The surface this nanobody covers is mostly β-strand, with a few loops around it, and it mixes hydrophobic side chains with lysines and glutamates. It belongs to uL24, a protein of the bacterial large ribosomal subunit. Every structure here is modelled, and each effect on binding comes from computation rather than experiment.

The target: MFIKKGDKVVVITGKDKGKVGTVIEAQPKKDRVVVEGVNIIKKHVKNSQDAPQGGIVEKEAAIHVSNVMLQDPETGKPTRVGFETRDGKKVRISKKSGKEI

The starting nanobody: QVQLVESGGGSVQPGESLRLSCQASGRISSMISTAWYRQAPGKQRELVARIDSGGGTEYGDSAWGRFTISRDNTRNTVYLQMTSLNVEDTAVYYCNGRIKDDDYPGHLIRYWGRGTQVTVSS

The two are predicted to dock like this:
């Protein structure tokens, strides 16, 4: 899995198709990521003295990486990723614009 | 369960600075991320700045070069330093936190503060 925390991704399938978000957490062993604002579900939490507004909160649930593509930094569109060596380092580039991701 | 309380909002003139504070009831250093969002009247809530548990930061387009997010783990507080404010920065600013769901690995629970108003007018 080459998608990592901090990457901007576009959801390419499912109920959230077209949404753009930052990867907040990556789960490489499961090929899943949590993306900001994506796959929102509700959870009931019990009331407590520190949080008298118990009841319903929102969660972001992880999604499989096949549901997202990296966002091209120039156009904002989903892009495939290539790799180049620049200054002795392997970097990810957008195949759509050639810009570094 | 986490409670987030914002402070530091107010009315200022264009060009002035404000610092917003967000105090958490839990340990802020153990959150996956803490962030500032804002919502102007008639607009959708947008990310202003985020800081993750490792100190990595992300800024929204509206904050480019003018705002700085920081965290003080001793005071259990996240700050948003805003400079060069303009009328377009008028909004309610919300603190947001994300914590792992112990019952469901791979889910992040989102908590929101009540917000603090920032008004920039001449």
């Amino acid at each position: 899995m080459f998608i990592k925390k901090g990457d901007k991704v576009v959801v390419i399938t499912g109920k959230d198709k077209g949404k753009v978000g930052t990867v907040i957490e990556a789960q490489p062993k499961k090929d899943r990521v949590v993306v900001e604002g994506v796959n929102i579900i509700k959870k009931h939490v019990k009331n407590s003295q520190d949080a008298p507004q118990g009841g319903i909160v929102e969660k972001e649930a992880a999604i499989h990486v096949s549901n997202v593509m990296l966002q091209d930094p120039e156009t904002g569109k989903p892009t495939r990723v290539g790799f180049e060596t620049r200054d002795g380092k392997k970097v990810r580039i957008s195949k759509k614009s050639g810009k570094e991701i | 369960q986490v409670q987030l309380v914002e402070s530091g909002g107010g009315s200022v003139q264009p060009g002035e600075s404000l610092r917003l504070s967000c105090q958490a009831s839990g340990r802020i250093s153990s959150m996956i991320s803490t962030a500032w969002y804002r919502q102007a009247p008639g607009k959708q809530r947008e990310l202003v700045a985020r800081i993750d548990s490792g100190g990595g930061t992300e800024y929204g387009d509206s904050a480019w070069g003018r705002f700085t997010i920081s965290r003080d783990n001793t005071r259990n507080t996240v700050y948003l330093q805003m400079t060069s404010l303009n009328v377009e920065d008028t909004a309610v600013y919300y603190c947001n936190g994300r914590i792992k769901d112990d019952d469901y690995p791979g889910h992040l629970i989102r908590y929101w503060g009540r917000g603090t108003q920032v008004t920039v007018s001449s």

Residues are numbered sequentially along each chain, not by an antibody scheme. The binder's CDR3 makes most of the contacts, including backbone hydrogen bonds to target E58, E60 and A62, while CDR2 reaches target K5, T22 and E36. Each candidate is built on, and compared with, the best design so far, called the template.

We begin with D to E at position 101 and L to V at position 108, both in CDR3. What they do is reduce predicted binding. The longer glutamate keeps a salt bridge to target K59 but loses K43, as does binder D103. The smaller valine still rests on target I24 and V34 but no longer reaches E25.

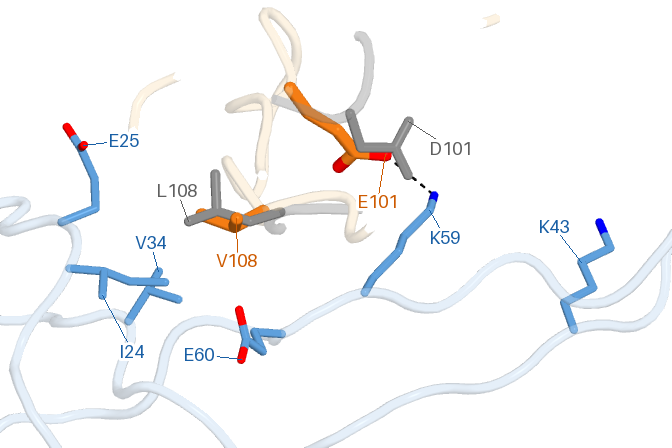
D101E and L108V near target I24, V34, K43 and K59, with old side chains gray, new ones orange and target residues blue. Here and below, any dashes link polar atoms that lie close in one sampled model; the description keeps to bonds found in a majority of the models.

Next come S to R at position 33, in CDR1, and Y to F at position 104, in CDR3: a far worse binder, by prediction. The model cannot place it reliably. The original residues only graze target I24 and K59, respectively, so their contacts offer little explanation.

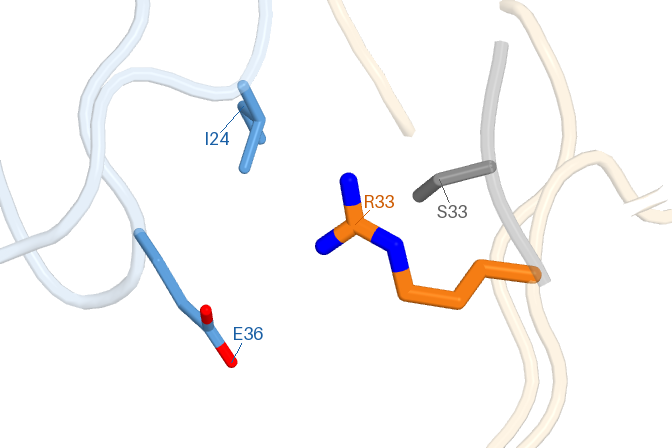
S33R near target I24 and E36.

Once D to G at position 103 and L to T at position 108 are made, the modelled interaction is severely undermined. No dependable pose emerges. Glycine cannot supply the aspartate's salt bridge to target K43, and threonine is a small, polar substitute for a leucine lying against I24 and V34. Either could be responsible.

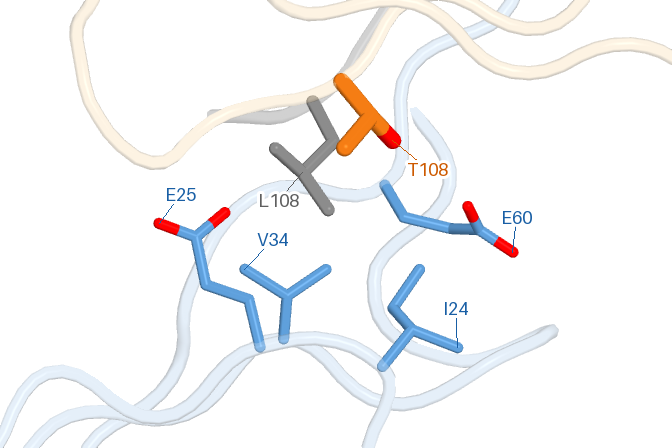
L108T with target I24, E25, V34 and E60.

Relative to the template, G to A at position 106 with L to I at position 108 makes the predicted interaction weaker. The binder shifts, and these CDR3 positions lose their backbone hydrogen bonds to target A62 and E60. CDR2 also gives up its salt bridges to target E36 and K5. An added methyl group or a branch near the backbone may be awkward for this loop.

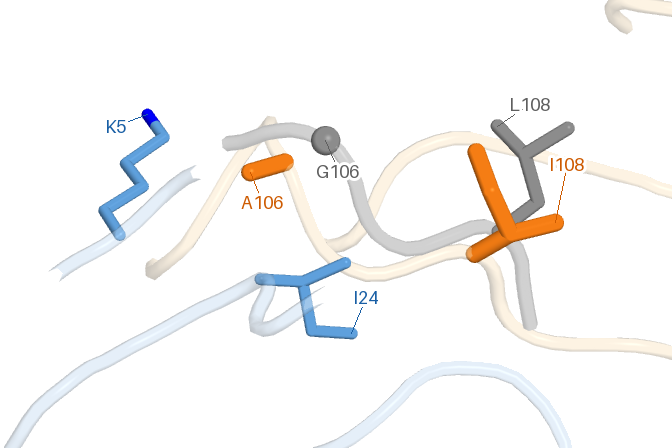
G106A and L108I near target K5 and I24, with the old binder laid onto the new pose.

For G to S at position 106 and L to N at position 108, the computed change in binding is a decrease. Both backbone hydrogen bonds survive this time, and the asparagine adds a hydrogen bond to target E25. It loses contact with I24, though, suggesting that a polar bond may not make up for hydrophobic packing here.

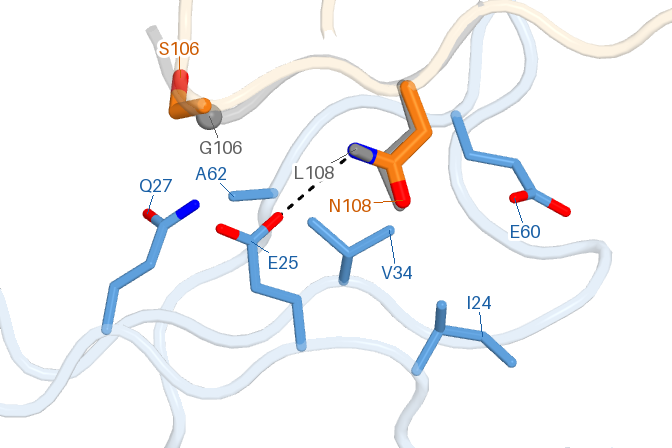
G106S and L108N among target I24, E25, V34, E60 and A62.

What G to D at position 56, in CDR2, and K to R at position 100, in CDR3, do is boost predicted binding. Both are carried into the new template. The contacts hardly explain the gain: position 56 has no lasting contact before or after, and arginine bridges to target E25 just as lysine did. Its broad guanidinium group may pair better with the carboxylate, but the two replacements are not tested apart.

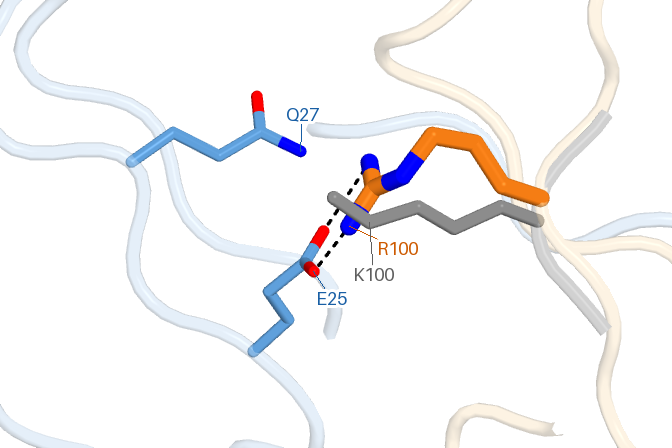
K100R beside target E25 and Q27.

The next candidate carries R to N at position 100 and P to A at position 105, and is expected to be a much worse binder. Its placement is uncertain. Asparagine has no charge to offer target E25. The proline only brushes target Q27, but removing it could loosen CDR3.

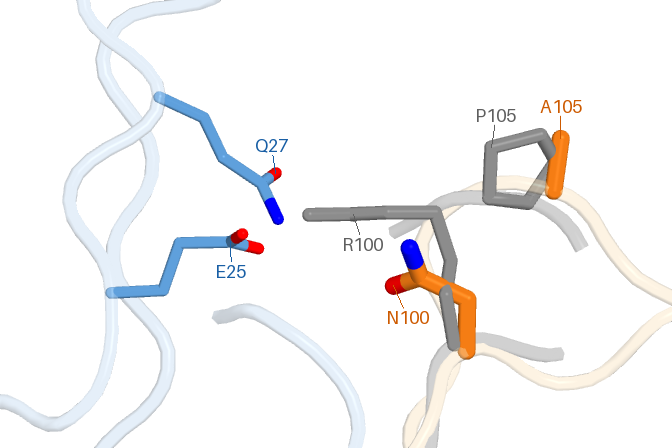
R100N and P105A near target E25 and Q27, with the variant laid onto the template's pose.

With E to Y at position 58, in CDR2, and L to D at position 108, the predicted interaction is badly weakened. The model finds no convincing pose. The binder's glutamate had hydrogen-bonded to target T22. An aspartate at 108 would bring negative charge to the hydrophobic I24 and V34, close to target E25, a plausible mismatch.

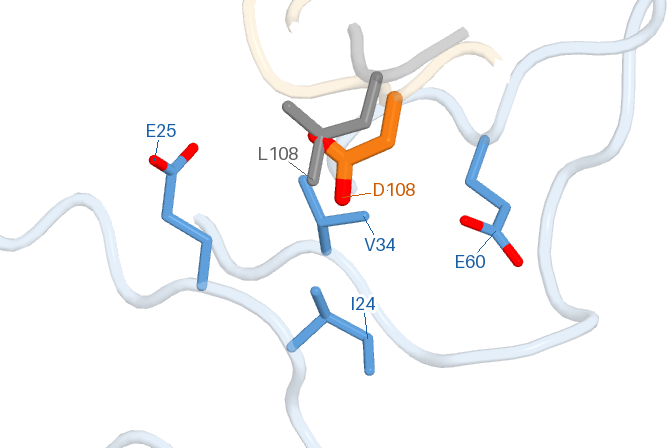
L108D near target I24, E25, V34 and E60, with the variant laid onto the template's pose.

Compared with the template, R to N at position 50, in CDR2, and R to Y at position 98, in CDR3, give a weaker modelled interaction. Both arginines had formed salt bridges to target E36, and R98 another to E60. The asparagine makes no steady contact, while the tyrosine lies against I24 and hydrogen-bonds to E60. These glutamates seem to prefer charged partners.

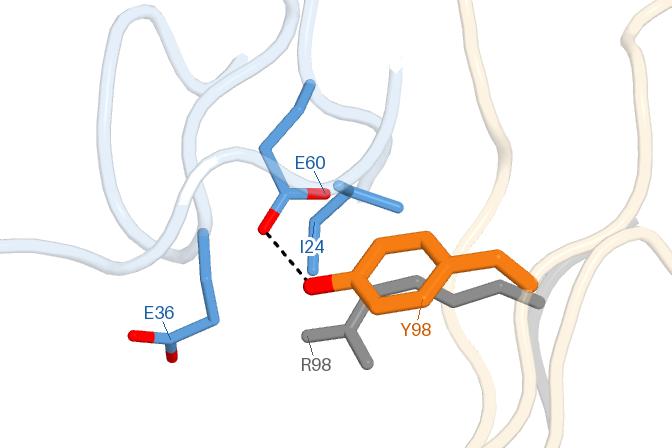
R98Y with target I24, E36 and E60.

For R to F at position 100 and D to H at position 103, the prediction is a steep drop in binding. There is no trustworthy pose to inspect. The replacements remove the charges that paired with target E25 and K43, a likely cost.

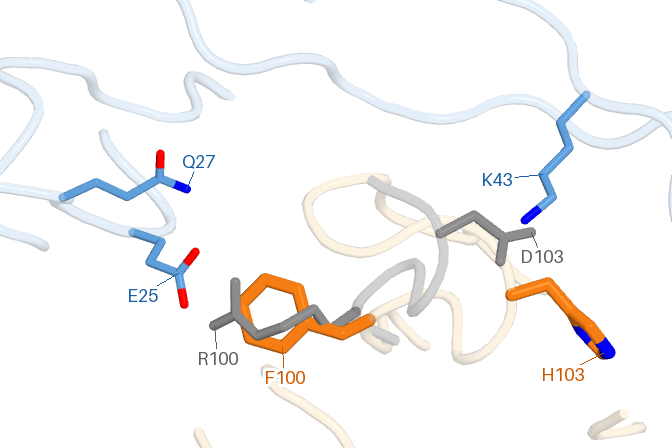
R100F and D103H near target E25, Q27 and K43, with the variant laid onto the template's pose.

In CDR2, what R to Y at position 50 and D to I at position 52 do is lower predicted binding. Both new residues touch target I24, the tyrosine hydrogen-bonds to T22, and the isoleucine leans on K5. Those contacts apparently fail to repay the lost salt bridges to E36 and K5.

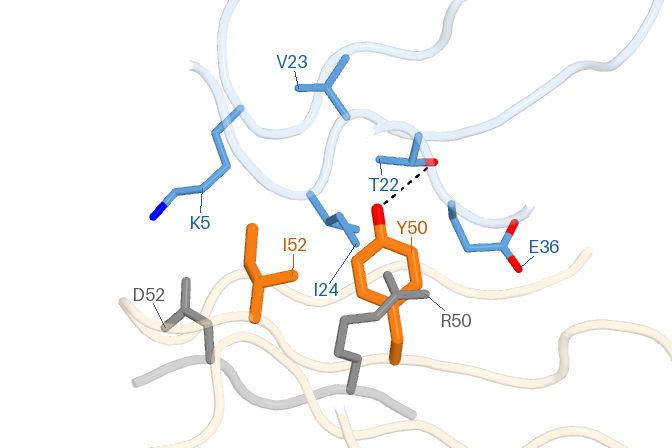
R50Y and D52I among target K5, T22, I24 and E36.

Now R to K at position 98 and D to I at position 103: computed to be a far worse binder. The pose shifts and neither new residue holds a contact, so their salt bridges to target E36, E60 and K43 disappear. Lysine keeps the charge but may lack arginine's ability to span two glutamates, although the change at 103 could equally be the cause.

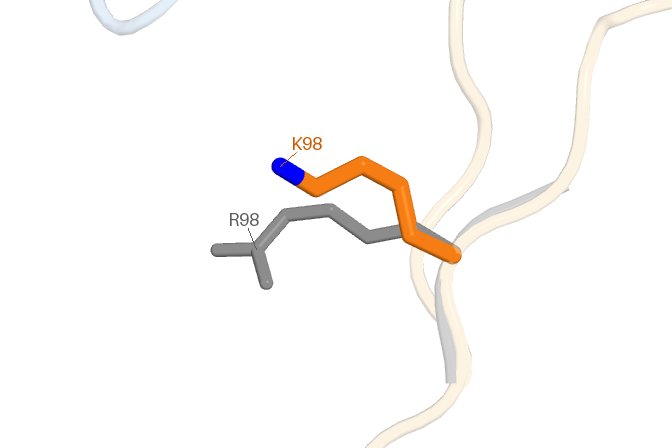
R98K, with the old binder laid onto the new pose and no target residue close enough to draw.

Once D to E at position 52 and L to I at position 108 are made, the predicted interaction is greatly weakened. Yet the salt bridge to target K5 remains, as do the packing on I24 and V34 and the backbone bond to E60. Only minor contacts change, and they do not explain so large a drop.

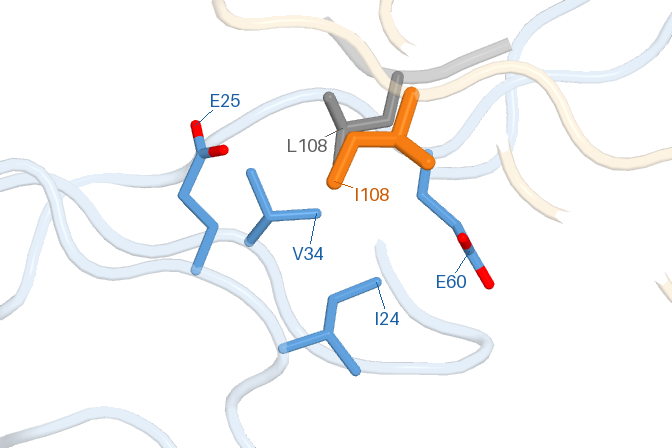
L108I with target I24, E25, V34 and E60.

Against the template, R to K at position 50 and I to R at position 109, in CDR3, make the modelled interaction much weaker. The binder adopts a different pose, in which the lysine has no regular partner and the arginine just skims target Q53. The isoleucine had rested on target V57 and K59, and a positive charge may be unwelcome so near K59 and K43.

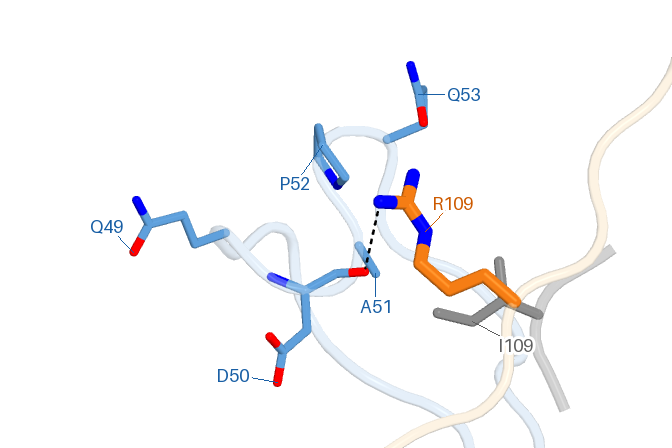
I109R near target D50, P52 and Q53, with the old binder laid onto the new pose.

For Y to D at position 104 and H to D at position 107, both in CDR3, the computed change in binding is an increase. The pair joins the template. The tyrosine had scarcely met target K59 and the histidine had hydrogen-bonded to it; now both aspartates form salt bridges with it. D107 keeps the packing on K59 and A61 and bonds to the backbone of A62, while binder G106 switches from A62 to Q27. Better charge matching probably helps, though neither replacement can be credited alone.

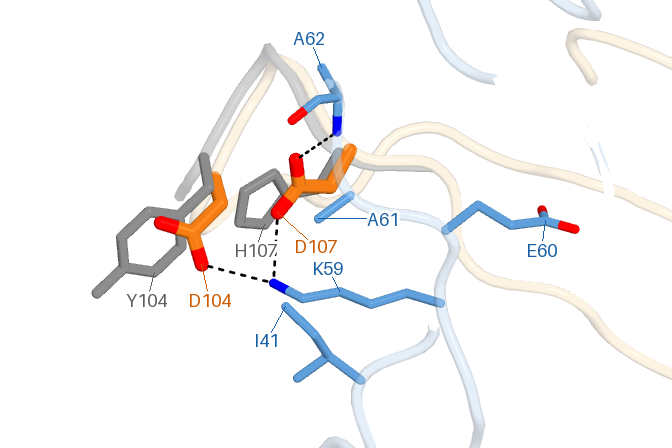
Y104D and H107D around target K59, A61 and A62.

What S to N at position 33 and I to D at position 109 do is leave predicted binding about as it was. Position 33 still only grazes target I24. The aspartate keeps contact with V57 and trades packing on K43 and K59 for a salt bridge to K43, but binder D103 loses its own bridge to that lysine. The changes may simply cancel, and the template stays.

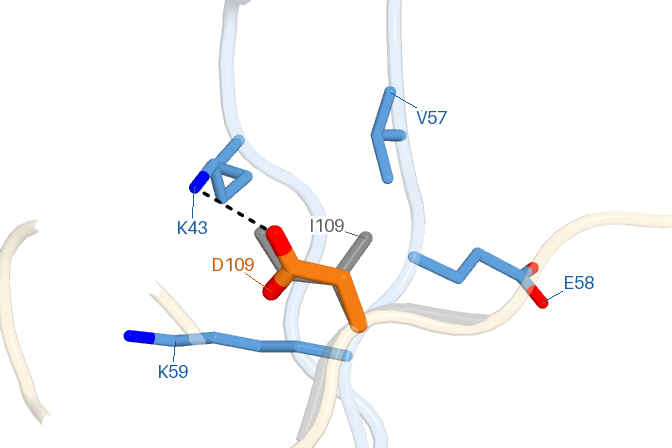
I109D with target K43, V57 and K59.

The best design overall therefore carries G to D at position 56, K to R at position 100, Y to D at position 104 and H to D at position 107. It is predicted to bind far better than the start, with a confidently modelled interface.

Its sequence: QVQLVESGGGSVQPGESLRLSCQASGRISSMISTAWYRQAPGKQRELVARIDSGGDTEYGDSAWGRFTISRDNTRNTVYLQMTSLNVEDTAVYYCNGRIRDDDDPGDLIRYWGRGTQVTVSS

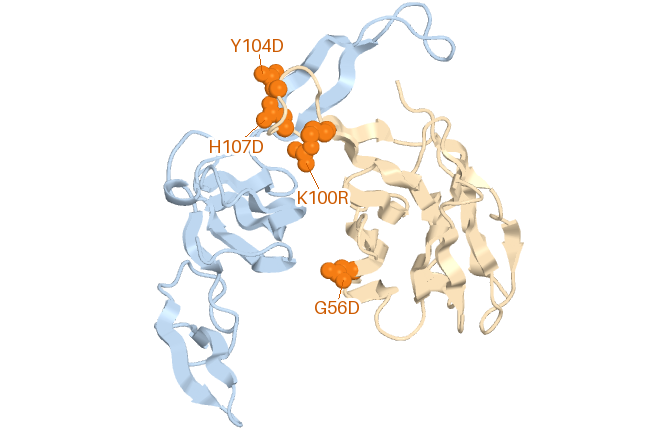
The whole final complex, with the target pale blue, the binder pale orange and side chains that differ from the start as orange spheres.

So what does this target want? The predictions favor charges matched patch by patch: binder arginines at 50, 98 and 100 facing target E36, E60 and E25, aspartates at 101, 103, 104 and 107 around target K43 and K59, and another at 52 for K5. They also favor keeping glycine at 106 and leucine at 108, which sits on target V34 and joins binder R110 in bonding to the target's backbone. Position 109 appears to accept isoleucine or aspartate.

The predictions discourage removing those charges, putting arginine at 109, or trusting conservative swaps: every candidate that replaces L108 fares worse, even with isoleucine or valine. Since all replacements come in pairs, these preferences for individual positions remain inferences.